Engineer: The starting design is a nanobody against a response regulatory domain-containing protein from Candidatus Firestonebacteria.

Target: MKTILVVDDEENIRQLYSEAFKEEGYNVLLAATGTEGLEMASKNTVDLIILDIRLPDIDGLSVLEKLSRDNKKEVPPVILNSAYSGYENNSNVWLAEKYLIKSGDLEELKNTVKKIVERK

Starting design: QVQLQESGGGLVMTGGSLRLSCAVSGRTSSLDKMAWFRQAPGKEREFVSGMNWDSGLTYSADSVKDRFTISRDKTKNTVYLQMNSLKPEDTAVYYCAARDKDYYGPSLSESGYNYWGQGTQVTVSS

Backbone model:
């Protein structure tokens, strides 16, 4: 069973994603802050991270950079998930597998997660 | 489906410059990311600089971001690494790497790339 970590400060988004990905057969971990996200990624086996950019303590691009600096083991793939466009040209975006705009329709997100966790 | 061939390595004095080239042959329409890695004797391969093939967005390791610039020429299917202000600690074999759009993995790790060149030696002398 693959484990997805959702890092998003909006409770409605965390609940929506948790229900959707549990229905798809994933184990789901939830974090409300960047610091909590980093801690959970450190303490758990995580197969993919869905990471919001706008977080209350540290921004998601900084979380992504910190995750990528860990030379001791491979960093799980990260999907950046933002309510806003315009971050696509920030160099730290290069560290993520995908940059996706938040949508009420989860099909693109679900398909992207599936492609990443089922890669050969 | 894609083959990579590095060139441009050699011996250079501290403070000098080199431009590495990576010729890309095969089906370039499938490419997602390209990167340069390097490996000094007795060390692991380490990420140097990378770019998204289509958008041109770049990312470089902190140790080189002020001195090295990655670029590409899509008409020649070639990726470059311009290395300026070279130091003895830059001495290594430099490798060109690439991955397909449907190949996923960590962007800063060699496991994130499924195509590799043979490497080119860069030696920086005092």

How does it sit?

Analyst: Numbering each chain sequentially, the binder's K33 (CDR1), F47 (framework), L57 and Y59 (CDR2) and S107 (CDR3) surround the target's helical W94. Binder R99 and D62 form salt bridges with target E97 and R69, while binder Y104 reaches target K115, I116 and R119. All structures and outcomes here are computed, not measured, and may be mistaken.

Engineer: Evaluate R99S with S107G, both in CDR3. R99 pairs with target E97, and S107 rests against W94, hydrogen-bonding to its backbone.

Analyst: A worse binder, by prediction. S99 has no lasting contact, G107 only grazes W94, and binder K33 loses its hydrogen bonds to the target backbone. Either the missing charge pair or the looser fit could be responsible.

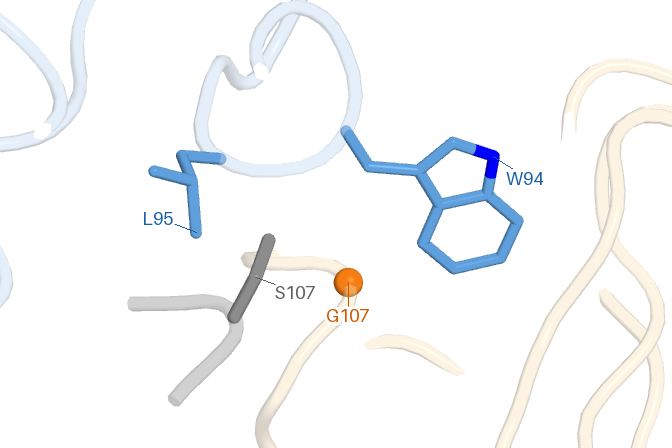
S107G beside target W94 and L95, with the old side chain gray, the new one orange and target residues blue. Throughout, dashed lines are the polar contacts of just the one model drawn; the discussion ignores those that don't recur across predictions.

Engineer: Describe the predicted effect of Y113S. This CDR3 tyrosine only brushes target W94.

Analyst: Predicted affinity falls sharply, and the binder has no reliable placement. So faint a contact cannot explain that; perhaps the ring supports CDR3's shape.

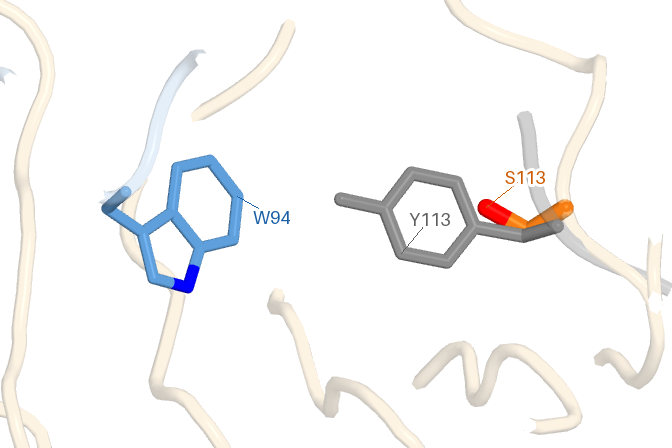
Y113S near target W94, overlaid on the earlier design's pose.

Engineer: How does L57K change affinity? The leucine lies against target N89, S91, V93 and W94.

Analyst: Probably lowers it. The pose becomes uncertain, so I can't assign new contacts. A charged tip may suit the nonpolar V93 and W94 less well than leucine does.

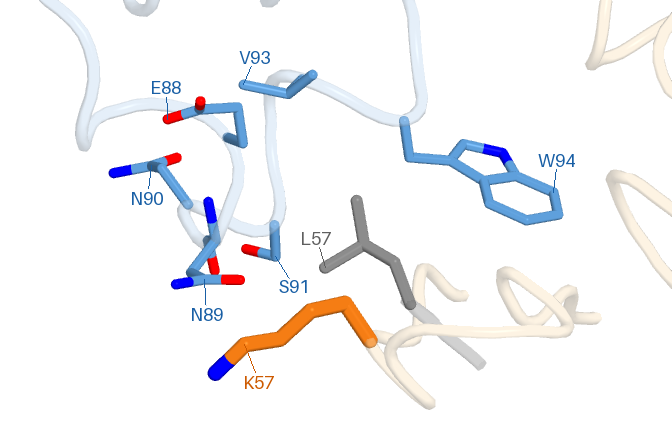
L57K beside target N89, S91, V93 and W94.

Engineer: Is K33R with Y59R tolerated? K33 contacts target W94 and bonds to the backbone there and at A96. Y59 covers S91, N92, W94 and L95.

Analyst: No, predicted affinity is lost. R33 keeps its W94 contacts but not the A96 bond. R59 still meets W94 and L95 and hydrogen-bonds to N92, but binder D62 loses its salt bridge. Binder R99 also nears the like-charged target K98. The interface seems to shift, and neither edit can be singled out.

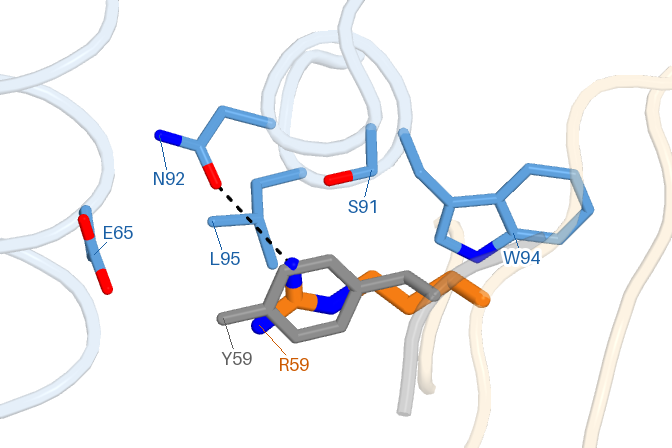
Y59R among target E65, S91, N92, W94 and L95.

Engineer: Evaluate Y103W, at a CDR3 position with no persistent target contact.

Analyst: Predicted to be equivalent. Tryptophan just skims target E97 and R119, apparently too lightly to matter. The starting design remains the parent sequence.

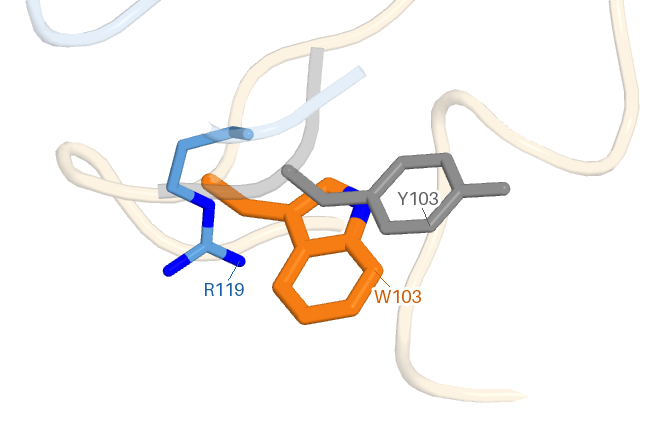
Y103W near target R119.

Engineer: What happens to predicted affinity with S111T? This CDR3 serine grazes the target's loop residue E74.

Analyst: It holds steady. Threonine makes the same faint contact, so its extra methyl group seems to find nothing useful.

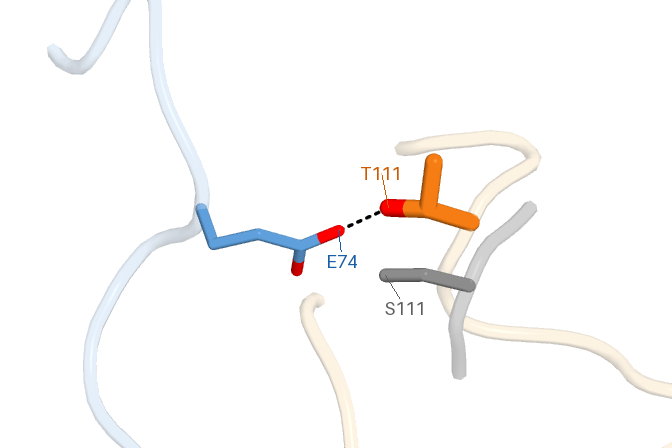
S111T near target E74.

Engineer: How does S111H, replacing that same serine near E74, change affinity?

Analyst: Probably leaves it unchanged. Histidine makes no lasting contact, suggesting that this peripheral position contributes little. Neither replacement is kept.

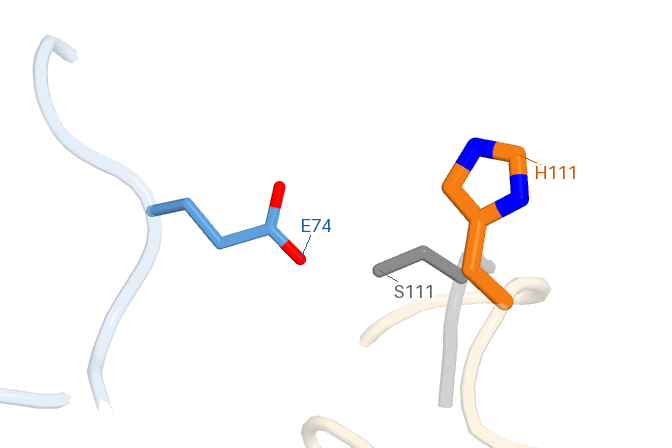
S111H near target E74.

Engineer: Is D32S with S107P tolerated? D32 in CDR1 has no regular target partner, while S107 has its contact and backbone bond with W94.

Analyst: Yes, and predicted affinity even improves greatly. P107 gives up the hydrogen bond but sits against both W94 and L95; S32 stays out of contact, and binder K33 loses its A96 bond. Proline may supply nonpolar surface and stiffen the loop, as glycine would not, though removing D32's charge could also contribute. Both edits enter the parent sequence.

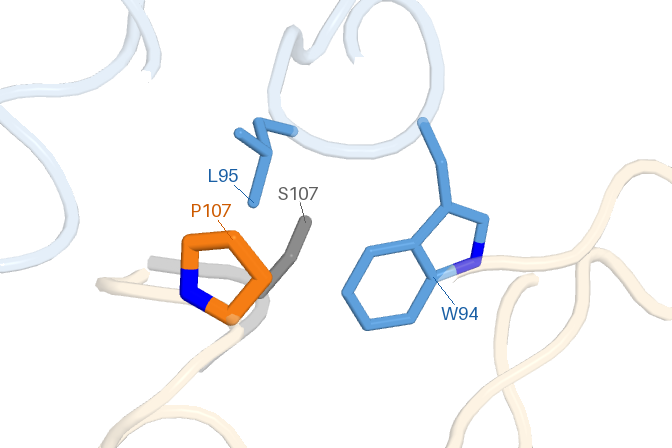
S107P beside target W94 and L95.

Engineer: Evaluate Y59T with Y103T. Y59 now hydrogen-bonds to target E65 and covers S91, W94 and L95, while Y103 has no settled contact.

Analyst: A much worse binder is predicted, with no dependable pose. Threonine is probably too short to span Y59's patch, but losing the ring at 103 may matter too.

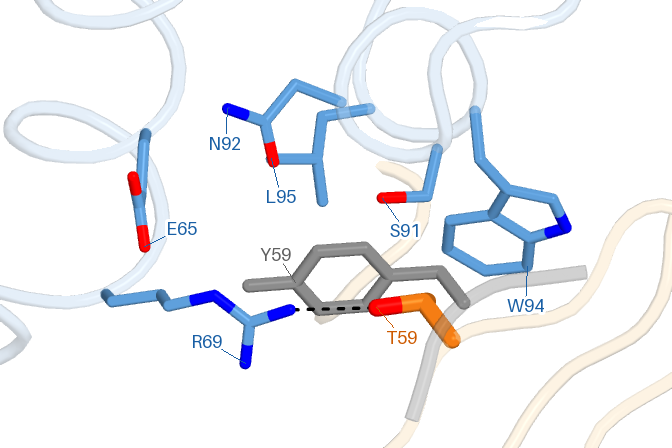
Y59T among target E65, R69, S91, W94 and L95.

Engineer: Describe the predicted change from T58S with N114Q. T58 in CDR2 skims target S91 and W94, and N114 in CDR3 has no consistent contact.

Analyst: Predicted affinity rises. The edited positions gain no contacts, although binder P106 now meets target K72 and K73. A subtle loop adjustment is possible, but the contacts give no clear explanation. Both edits are carried forward.

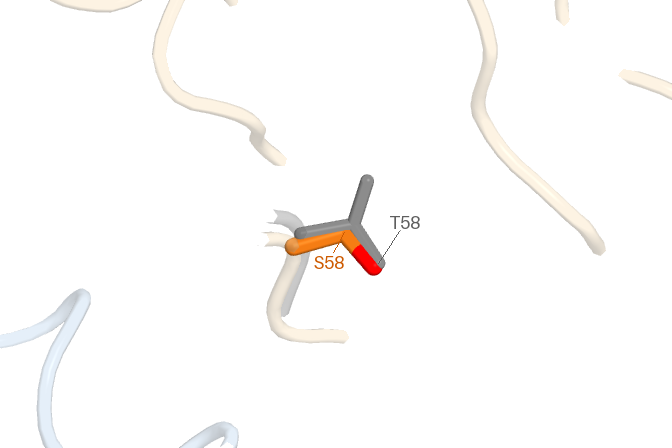
T58S, with no target residue close enough to show.

Engineer: How do N52Y and L57D, both in CDR2, change affinity? N52 touches and hydrogen-bonds to target W94, and L57 lies against N89, V93 and W94.

Analyst: They probably lower it greatly. Y52 meets W94 without the hydrogen bond, D57 retains only N89, and binder Y59 loses its bond to E65. As with lysine, a charge at 57 plausibly suits this nonpolar patch poorly, though N52Y may share the blame.

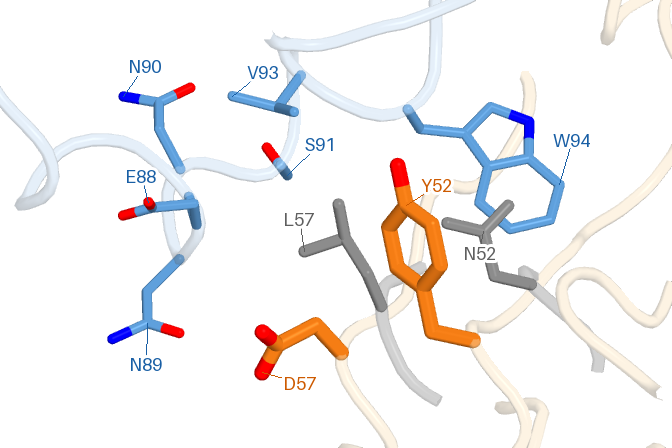
L57D and N52Y near target N89, V93 and W94.

Engineer: Is L57G with L108S tolerated? L57 has those same contacts, and L108 in CDR3 rests against target S68, R69 and L95.

Analyst: No, the predicted loss is large. G57 only brushes W94, and S108 makes faint contact with S68, W94 and L95. Binder K33 and Y59 lose hydrogen bonds, although S111 gains one to target E74. Shrinking both leucines likely leaves too little nonpolar surface against the target's helices.

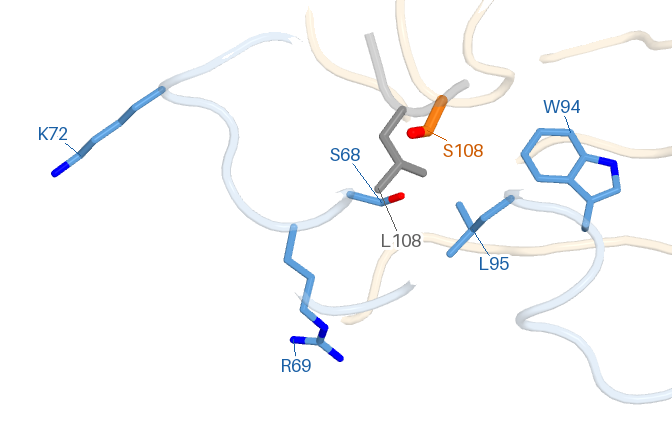
L108S near target S68, R69, K72, W94 and L95.

Engineer: Evaluate S109Q. This CDR3 serine sits against the target's loop residues K72 and K73.

Analyst: Equivalent, by prediction. Glutamine leaves those lysines, as does binder P106, and L108 loses touch with target R69. These contacts appear dispensable, which also makes P106 a doubtful explanation for the earlier gain. The parent sequence keeps serine.

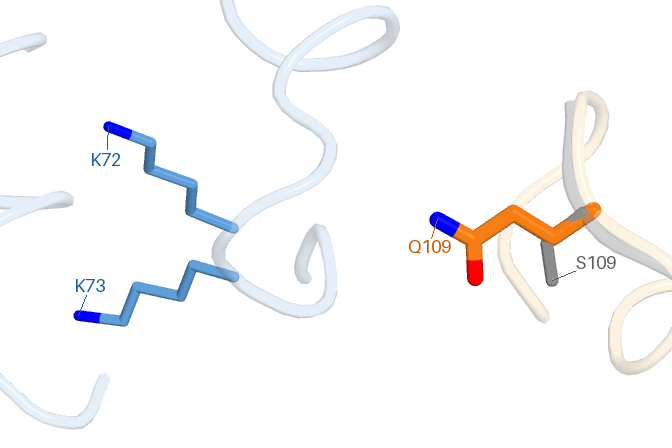
S109Q near target K72 and K73.

Engineer: Describe the predicted effect of G105H. In the parent sequence, this CDR3 glycine only grazes target E97.

Analyst: Predicted affinity rises. Histidine hydrogen-bonds to the backbone of the target's last residue, K120. Neighboring binder Y104 gains contact with K115 and a backbone bond to R119. A polar side chain with this reach seems to secure CDR3 against the target's tail. G105H joins the parent sequence.

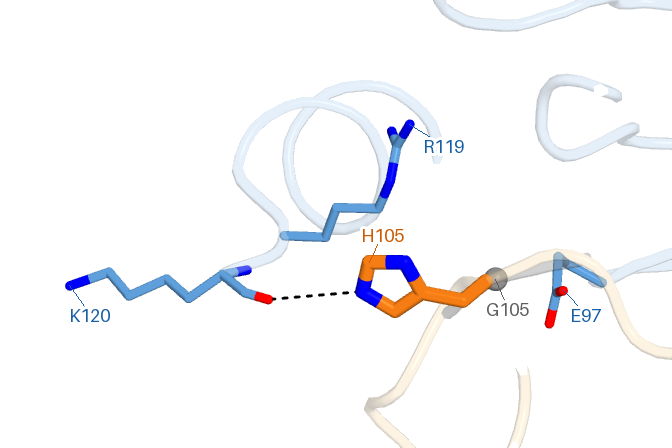
G105H near target E97, R119 and K120.

Engineer: How do K33V and G50V change affinity? K33 touches target W94 and bonds to its backbone, while G50 in CDR2 just skims it.

Analyst: They probably lower it sharply, and no trustworthy pose emerges. Valine cannot make lysine's side-chain hydrogen bond, and added bulk at 50 may crowd W94. Either could be the cause.

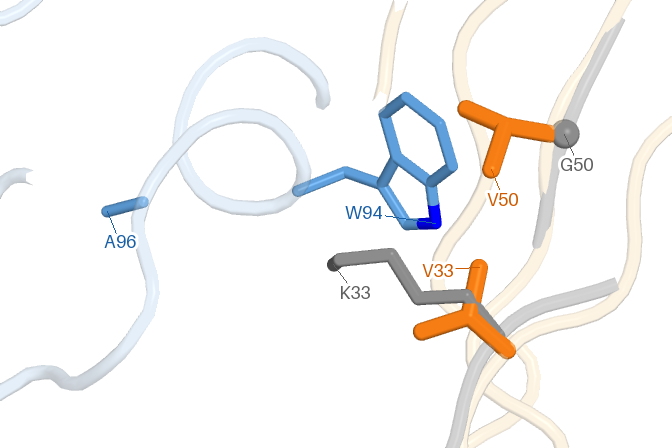
K33V and G50V near target W94 and A96, overlaid on the earlier design's pose.

Engineer: Is Y104L tolerated? The tyrosine lies against target E97, K115, I116 and R119, with a backbone bond to R119.

Analyst: No, predicted affinity drops steeply. Leucine keeps K115, I116 and the backbone bond but no longer nestles against E97 and R119. Farther away, binder Y59 loses target E65. The broad aromatic ring probably fills this site in a way leucine cannot.

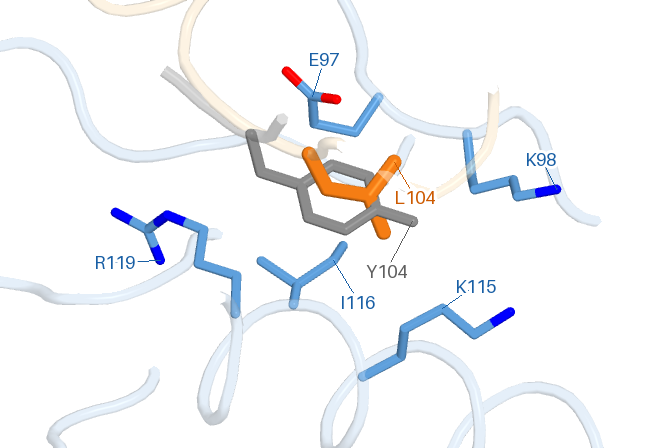
Y104L among target E97, K115, I116 and R119.

Engineer: Evaluate R99Y with H105W. R99 forms the salt bridge with target E97, and H105 bonds to the K120 backbone.

Analyst: A far worse binder, by prediction. Y99 finds no stable partner, W105 only brushes E97, and binder Y104 loses its backbone bond to R119. Larger rings apparently cannot replace these polar links, though the two effects cannot be separated. The parent sequence stands.

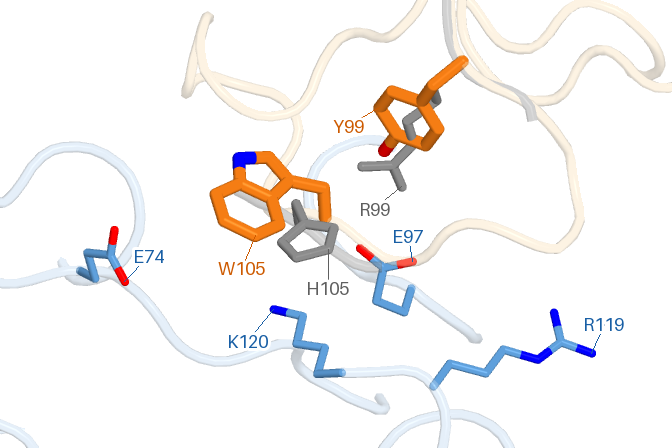
H105W and R99Y near target E74, E97, R119 and K120.

Engineer: Which design is best overall, and what does this target want?

Analyst: The best carries D32S, T58S, G105H, S107P and N114Q. It is predicted to bind far better than the start, with a confidently modelled interface.

Final design: QVQLQESGGGLVMTGGSLRLSCAVSGRTSSLSKMAWFRQAPGKEREFVSGMNWDSGLSYSADSVKDRFTISRDKTKNTVYLQMNSLKPEDTAVYYCAARDKDYYHPPLSESGYQYWGQGTQVTVSS

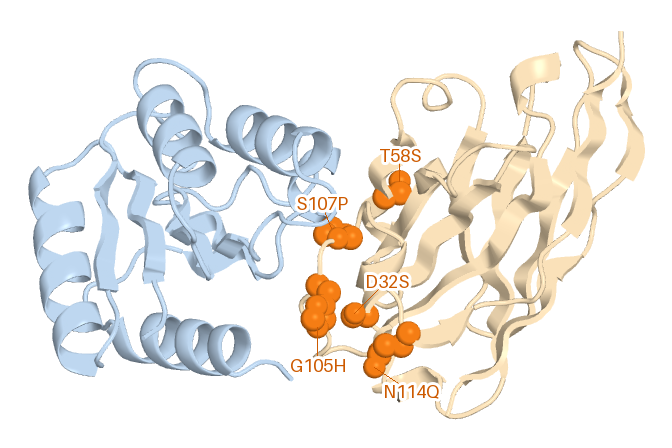
The final complex, with the target pale blue, the binder pale orange and side chains that differ from the start as orange spheres.

Analyst: The predictions favor enclosing target W94 and its neighbors V93 and L95 with nonpolar and aromatic side chains: the binder's F47, L57, Y59, P107 and L108, with hydrogen bonds from K33 and N52. Toward the target's tail, they favor a broad aromatic at binder position 104, histidine at 105 to reach the K120 backbone, and arginine at 99 opposite E97. Single edits support L57, Y104, H105 and also Y113, despite its faint contact. The evidence at the other tested positions comes from paired edits, and F47 is untested.

The predictions argue against charge at binder position 57, shrinking the leucines or the tyrosines at 59, 104 and 113, and trading polar links for bulk. The single edits at 103, 109 and 111 make little predicted difference, so those positions appear to offer more freedom.